# Swapping side chains in a minibinder for a DsrE family protein

The target is a DsrE family protein from Klebsiella pneumoniae. The site spans its N-terminal strand, neighboring strands and loops, and an adjacent helix. All structures and binding effects described here are computed, and none has been measured.

Target sequence: MKLLIQVTCGTENPTKSALAFLLARTAVEEGNTVTLFLAGDGVTLIRDQTIESVVGLGTGKLKEHLDVLLKAGVKIYLST

Starting binder, 81 residues: MKPIKDMTPEERAEFHREFLEDARANPANGIGFGNLDPDAPPPPTPEARAYAKKGVTLFIDVDRLSDEAAEEALEFIKSLR

This is the structural model for those sequences.
Amino acid sequence: MKLLIQVTCGTENPTKSALAFLLARTAVEEGNTVTLFLAGDGVTLIRDQTIESVVGLGTGKLKEHLDVLLKAGVKIYLST
Amino acid sequence: MKPIKDMTPEERAEFHREFLEDARANPANGIGFGNLDPDAPPPPTPEARAYAKKGVTLFIDVDRLSDEAAEEALEFIKSLR
């Protein structure tokens, strides 16, 4: 299946920010084609100083999810 | 809900159908289709809308997901194998 996952919140909502990356990670681990679309404040989530600090309640660590996405070659788009 | 690993192919197909029907019935939940069901909410950015027209099957707007919808979306994705 082809999935597009979009998030527009940033570090002000760490649970949803991490959730976006968790959903994308889960999808690619299940063998799906996935694109992650970062918009609005979400464009800040991949900064080096930011990726270490985002931990969601029940949705895990953003950096752990991001590392899997990058290793799998998941496309991550930034929008304005 | 029965664990995804314990579902027969028929049970998995029914779960997928119910998930998609619920997403259509509750368009504010932020789950839509790449061929743009007219009753589903559109992707919120012009770039995401343009990308969805290129054949995205399922769109998920994380900011609109309730906690329950997020859990269901995660289970749906796990069932796509």

Every swap is in the binder. Each mutant is made from, and compared with, the best design so far, initially the starting binder.

## p.Thr45Ser and p.Val56Asp

Thr45 hydrogen-bonds to target Gln6, and Val56 rests against target Leu4. What happens with serine and aspartate here?

Predicted binding is weaker, and the mutant cannot be placed reliably. A charge beside the nonpolar Leu4 may be costly, though neither swap is tested alone.

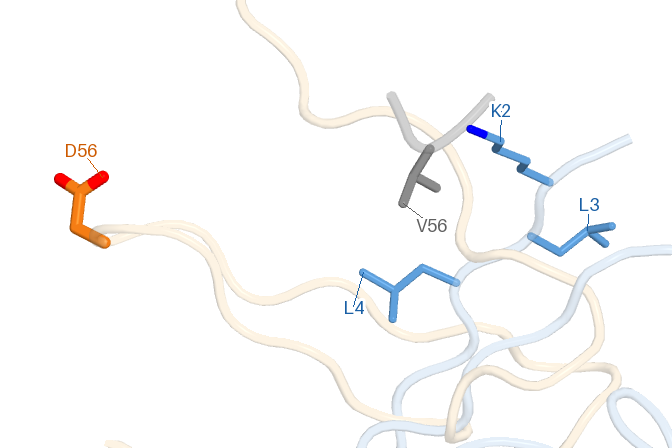
p.Val56Asp overlaid on the earlier pose near target Lys2, Leu3 and Leu4, with the old side chain gray, the new one orange and target residues blue. In every panel, a dashed line is a polar contact in that particular model; the discussion ignores those that don't recur across predictions.

## p.Ile60Ala and p.Asp63Glu

Ile60 pairs its backbone with target Leu4 and Gln6, while Asp63 hydrogen-bonds to target Thr8, Cys9 and Lys16. Can one shrink and the other lengthen?

The pair is predicted to impair binding severely, leaving no dependable pose. Alanine may underfill the interface, or glutamate may overshoot aspartate's partners.

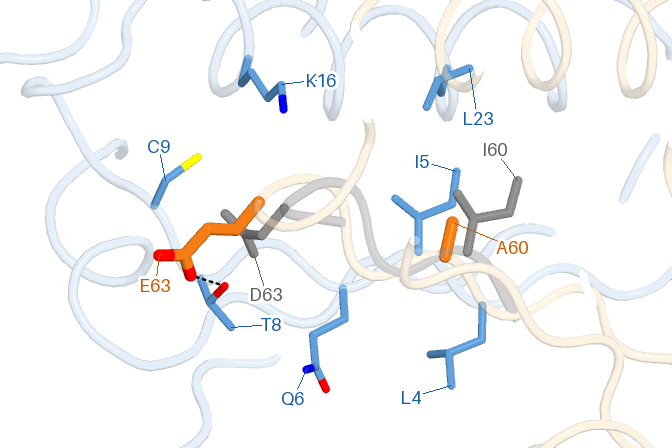
p.Ile60Ala and p.Asp63Glu, with target Leu4, Gln6, Thr8, Cys9 and Lys16.

## p.Thr45Asp, p.Leu58Trp, p.Ile60Met and p.Asp63Leu

Besides positions 45, 60 and 63, this mutant alters Leu58, a strand residue lying against target Met1 and Leu3. How does it fare?

Predicted binding is much weaker, and placement is uncertain. Tryptophan may crowd the paired strands, and leucine cannot make aspartate's side-chain hydrogen bonds.

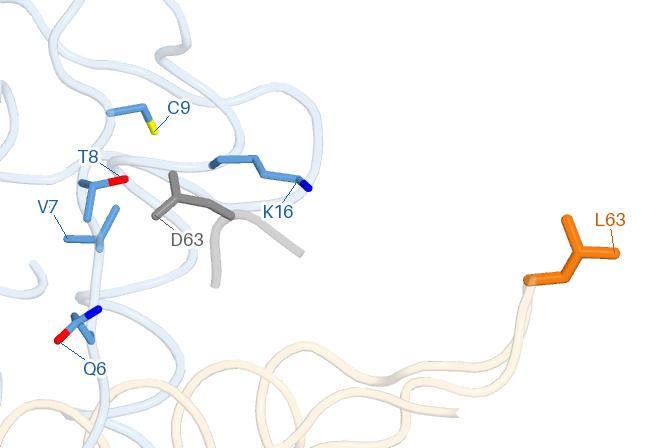
p.Asp63Leu overlaid on the earlier pose near target Thr8, Cys9 and Lys16.

## p.Phe33Tyr and p.Val56Glu

Phe33 has no steady target contact, and Val56 touches target Leu4. What do a hydroxyl and a charge bring?

The swaps are predicted to be beneficial, and this mutant becomes the best design so far. Tyr33 and binder Leu20 now meet target Met1, while Glu56 grazes target Lys2. Binder Tyr51 shifts from Leu4 to Lys2, and Thr57 loses its backbone bond to Lys2. Better cover for Met1 may explain the gain.

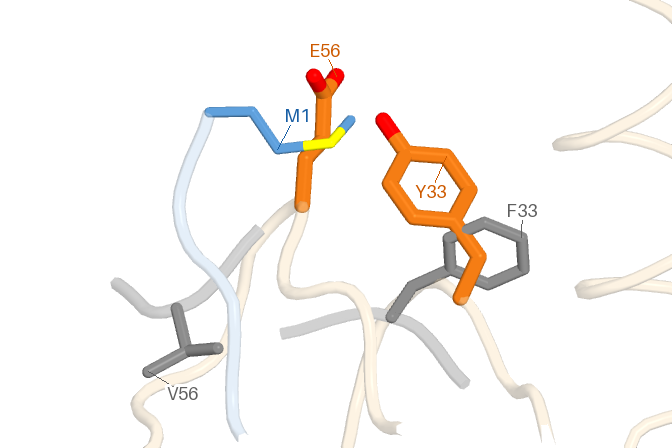
p.Phe33Tyr and p.Val56Glu with target Met1, the old binder overlaid on the new pose.

## p.Pro44Val and p.Glu72Ile

Pro44 now only brushes target Gln6, and Glu72 has no steady partner. Do branched, nonpolar replacements matter?

The pair is predicted to be neutral and is not kept. Both positions remain marginal to the interface, which may be why, although nearby contacts shift.

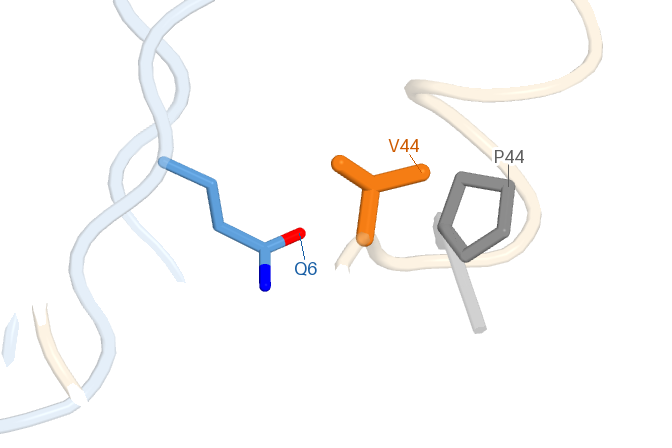
p.Pro44Val beside target Gln6.

## p.Ile31Val and p.Phe59Met

Ile31 makes no lasting target contact, whereas Phe59 covers target Leu4 and Gln6. What follows from trimming one and removing the other's ring?

Predicted binding is far weaker, with no trustworthy pose. Flexible methionine may cover the strand less well, and valine could loosen the binder's own fold.

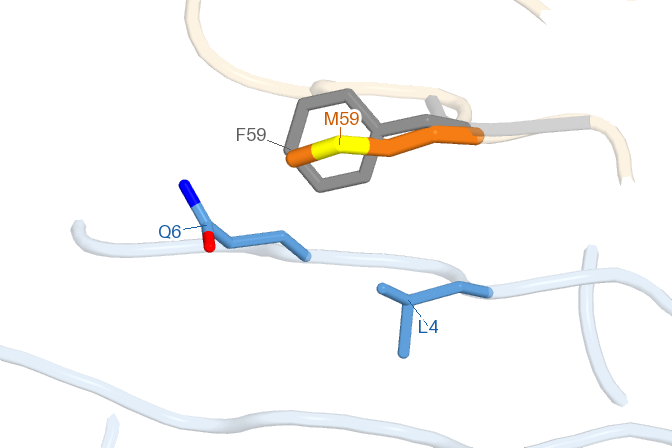
p.Phe59Met beside target Leu4 and Gln6.

## p.Glu47Asp and p.Ile77Leu

Glu47 currently lacks a steady partner, while Ile77 nestles among target Leu3, Leu23, Thr26 and Ala27. What do two conservative swaps do?

They are predicted to be strongly deleterious, and the pose becomes uncertain. The nonpolar patch may need isoleucine's shape, but the shorter acid could also be responsible.

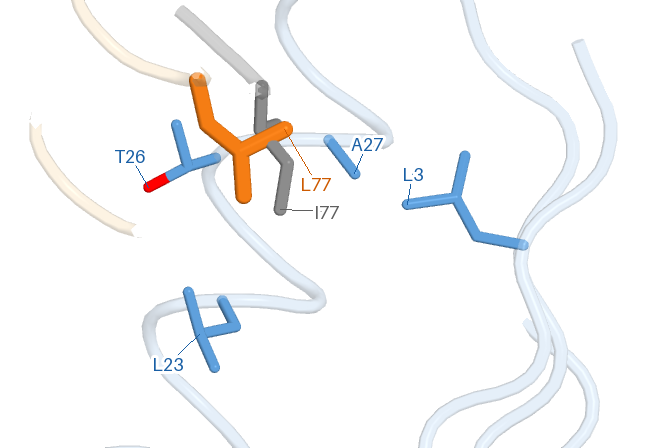
p.Ile77Leu among target Leu3, Leu23, Thr26 and Ala27.

## p.Leu36Trp, p.Pro43Leu, p.Thr45Leu and p.Ile60Asp

Leu36 skims target Leu4, Pro43 skims target Gln6, and Thr45 skims target Phe37 and Ser79. Ile60 pairs with the target strand and touches its Ile5. What if all four change?

Predicted binding is much weaker, and no reliable complex emerges. Aspartate is a plausible cause, since it puts charge against Ile5 and forms strands poorly.

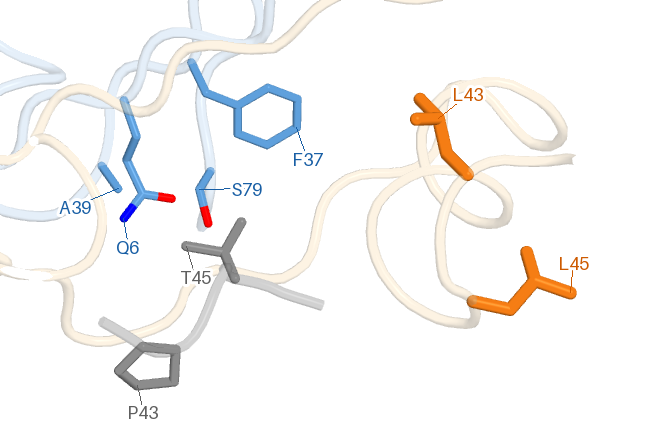
p.Pro43Leu and p.Thr45Leu overlaid on the earlier pose near target Gln6, Phe37 and Ser79.

## p.Ile4Val and p.Thr57Val

Binder Ile4 has no steady target contact, and Thr57 lightly touches target Lys2 and Leu4. How does valine suit each?

Predicted binding is stronger, so both swaps carry forward. Val4 stays out of contact, Val57 settles against Lys2, and binder Tyr51 regains Leu4. A methyl replacing threonine's hydroxyl probably suits the nonpolar stem of lysine.

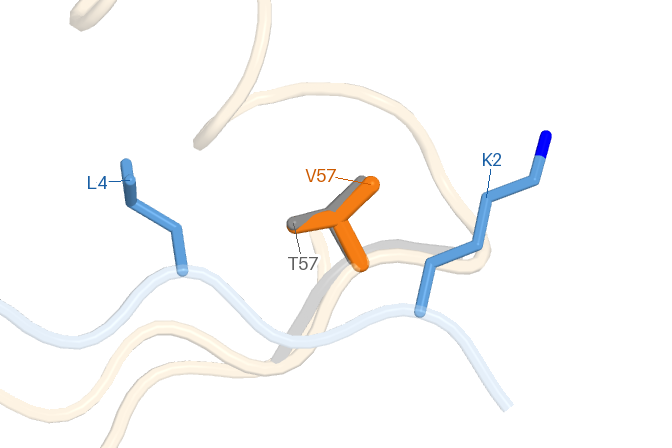
p.Thr57Val beside target Lys2 and Leu4.

## p.Val57Thr and p.Phe59Met

Val57 leans on target Lys2, and Phe59 on target Leu4 and Gln6. What do threonine and methionine make of these contacts?

The mutant is predicted to impair binding. Thr57 touches Lys2 and target Leu3, while Met59 keeps Leu4 but loses Gln6. Added polarity or the missing ring could be the cost.

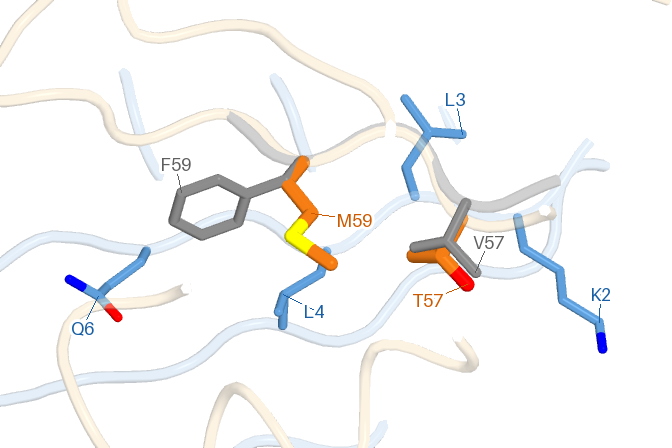
p.Val57Thr and p.Phe59Met along target Lys2, Leu3, Leu4 and Gln6.

## p.Pro44Val, p.Thr45Ser, p.Lys53Glu and p.Lys54Pro

Pro44 now contacts target Phe37, Ala39 and Ser79, and Thr45 also touches Phe37. Neither lysine has a steady partner. What comes of reworking both loops?

This set is predicted to improve binding and becomes the best design so far. Val44 touches target Gln6, and Ser45 hydrogen-bonds to it. Glu53 meets target Lys2 and Thr33, and Pro54's backbone bonds to Lys2. Binder Glu47 gains Phe37 and Ser79, though Phe59 loses Gln6. Removing positive charge near Lys2 may help, but no swap earns sole credit.

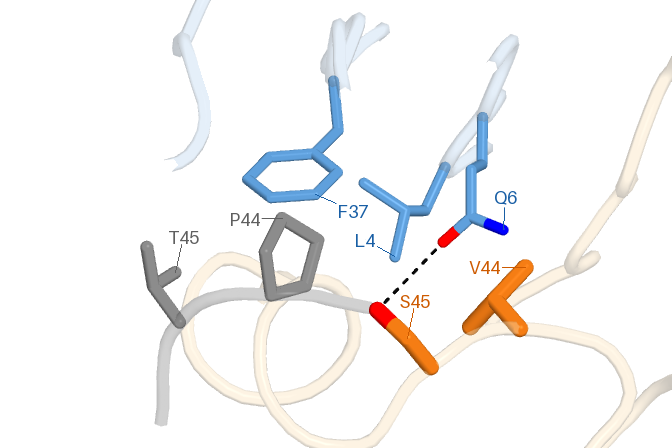
p.Pro44Val and p.Thr45Ser with target Leu4, Gln6 and Phe37, the old binder overlaid on the new pose.

## p.Glu47Val and p.Asp63Leu

Glu47 hydrogen-bonds to target Ser79 and Thr80, and Asp63 to target Thr8 and Cys9. Can nonpolar residues stand in?

Predicted binding is far weaker, without a credible pose. Neither replacement can accept side-chain hydrogen bonds, which likely strands those polar partners.

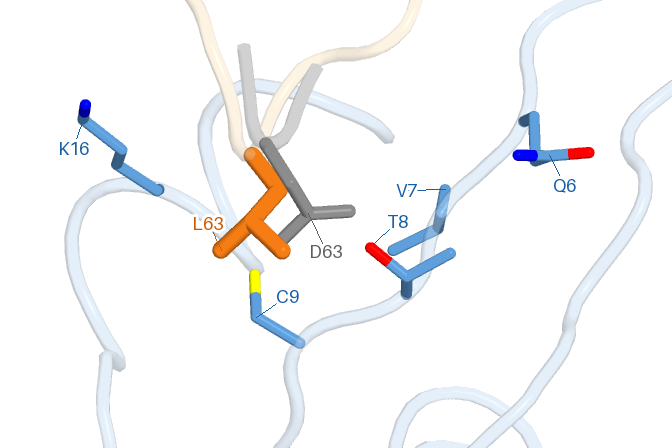
p.Asp63Leu near target Val7, Thr8, Cys9 and Lys16.

## p.Phe59Ile and p.Arg64Ile

Phe59 sits against target Leu4, and Arg64 grazes target Lys16. How does isoleucine serve at both?

The swaps are predicted to be deleterious. Both contacts persist and binder Ala52 also reaches Leu4, so the contacts do not explain the loss.

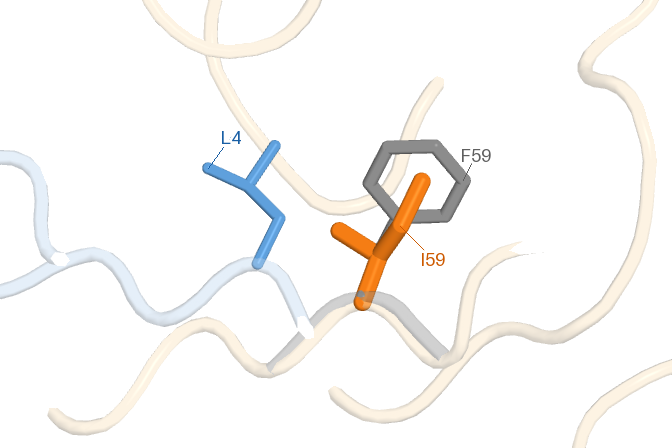
p.Phe59Ile beside target Leu4.

## p.Ala48Phe and p.Leu58Glu

Ala48 touches target Phe37, and Leu58 lies against target Met1 and Leu3. What do a ring and an acid do here?

They are predicted to impair binding greatly, and the pose is unresolved. Phenylalanine may not fit, and glutamate brings charge to a greasy surface.

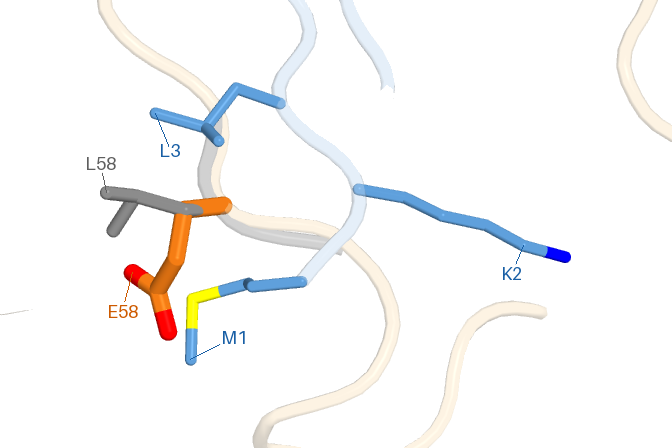
p.Leu58Glu near target Met1, Lys2 and Leu3.

## p.Asp61Ile and p.Lys78Asn

Asp61 just reaches target Gln6, and Lys78 brushes target Thr26 and Glu30. Do these charges matter?

Predicted binding is much weaker. The light contacts remain, but binder Tyr33, Val44 and Ile60 lose their hold on target Met1, Gln6 and Ile5, respectively. That suggests an indirect disturbance of the fit.

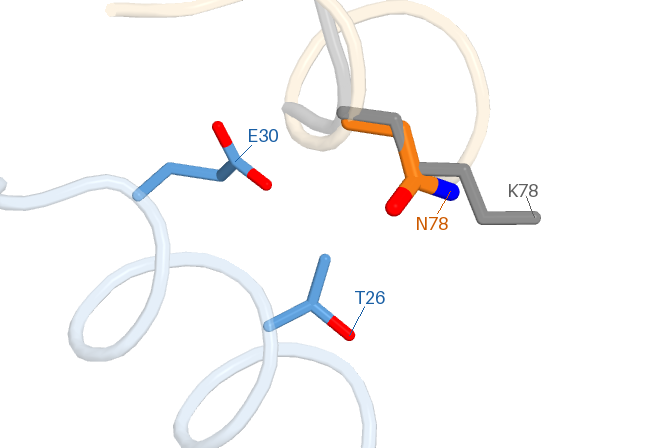
p.Lys78Asn near target Thr26 and Glu30.

## p.Arg12Lys and p.Asn35Pro

Neither Arg12, in a helix, nor Asn35, in a loop, steadily touches the target. What effect do their swaps have?

They are predicted to be beneficial, and both are kept. Unchanged contacts offer no explanation, though proline might stiffen the loop.

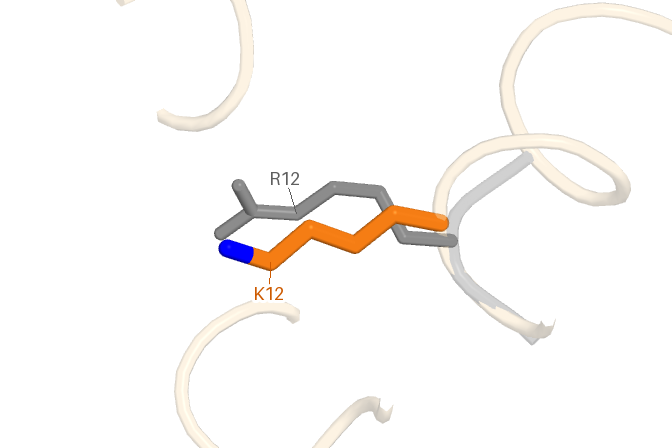
p.Arg12Lys, with no target residue close enough to draw.

## p.Val62Lys and p.Asp63Tyr

Val62 tucks among target Val7, Lys16, Leu19 and Ala20, while Asp63 bonds to target Thr8 and Cys9. How are larger residues received?

The pair is predicted to be highly deleterious, with no dependable placement. Lysine probably buries a charge near Lys16, and tyrosine cannot mimic aspartate's compact carboxylate.

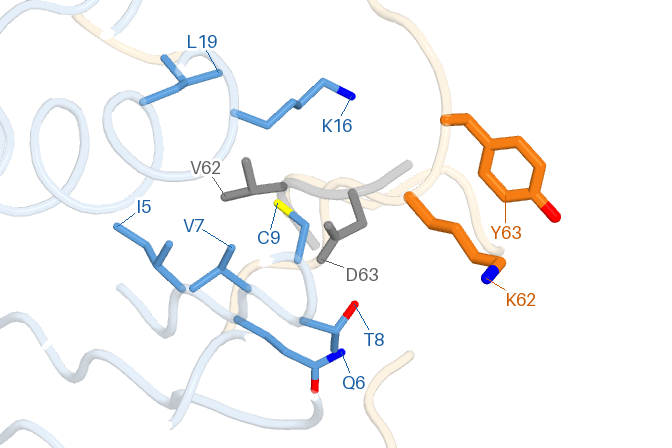
p.Val62Lys and p.Asp63Tyr overlaid on the earlier pose near target Val7, Thr8, Cys9, Lys16 and Leu19.

## p.Val44Leu and p.Val57Thr

Val44 touches target Gln6, and Val57 touches target Lys2 and Leu3. What happens when one grows and the other turns polar?

Predicted binding is weaker. Leu44 adds target Leu4 and Thr57 keeps its neighbors, but binder Glu53 loses target Thr33. The result fits a preference for valine at 57, although that swap never occurs alone.

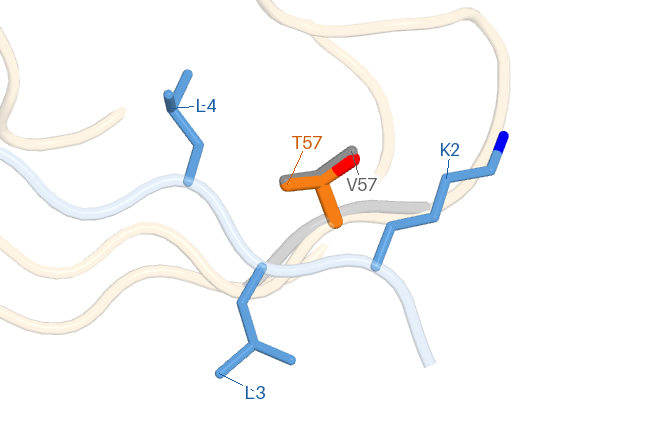
p.Val57Thr beside target Lys2, Leu3 and Leu4.

## p.Phe59Thr and p.Val62Tyr

Phe59 covers target Leu4, and Val62 occupies the hollow beside target Val7 and Ala20. What if one loses a ring and the other gains one?

The mutant is predicted to impair binding severely. Thr59 retains Leu4, while Tyr62 leaves Val7 and reaches target Cys9 and Leu23. Binder Glu47, Leu65 and Leu74 lose contacts with target Thr80, Lys16 and Leu22, respectively. Tyrosine may wedge the partners apart, and threonine may cover Leu4 poorly.

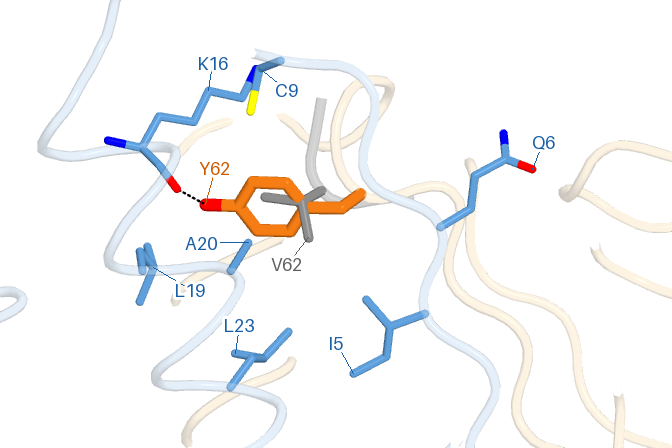
p.Val62Tyr among target Cys9, Lys16, Leu19, Ala20 and Leu23.

## What this target wants from a binder

The best design overall is the mutant that added p.Arg12Lys and p.Asn35Pro. It also carries p.Ile4Val, p.Phe33Tyr, p.Pro44Val, p.Thr45Ser, p.Lys53Glu, p.Lys54Pro, p.Val56Glu and p.Thr57Val. Its modelled interface is confident, and its predicted binding is much stronger than the starting binder's.

Final sequence: MKPVKDMTPEEKAEFHREFLEDARANPANGIGYGPLDPDAPPPVSPEARAYAEPGEVLFIDVDRLSDEAAEEALEFIKSLR

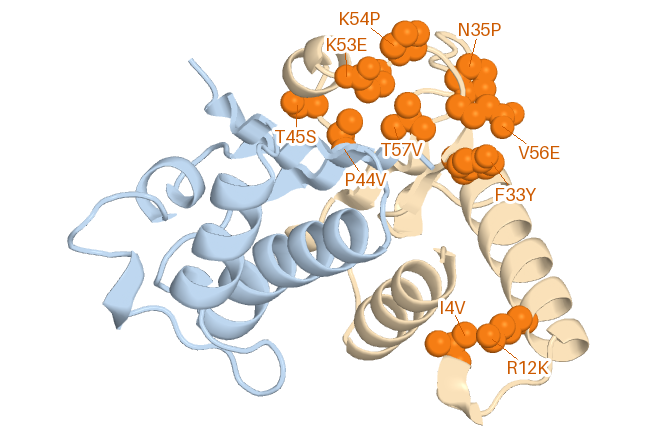
The final complex, with the target pale blue, the binder pale orange and side chains that differ from the start as orange spheres.

The predictions favor a nonpolar binder strand, Val57, Leu58, Phe59 and Ile60, paired with the target's N-terminal strand. Compact Val62 fills the hollow by target Val7, Leu19 and Ala20. Binder Leu74 and Ile77 cover the target helix around Leu23 and Thr26, while Leu20, Tyr33, Phe76 and Leu80 surround target Met1. Small Ala48 and aromatic Tyr51 meet target Phe37.

Around this core, the models favor well-placed polar groups: Asp63 for target Thr8 and Cys9, Glu47 for target Ser79 and Thr80, Ser45 for target Gln6, and Arg81 for a salt bridge with target Glu30.

They disfavor charge at binder positions 58, 60 or 62, bulk at 62, losing the ring at 59, and replacing Asp63. Because every mutant combines swaps, these single-position preferences remain inferences.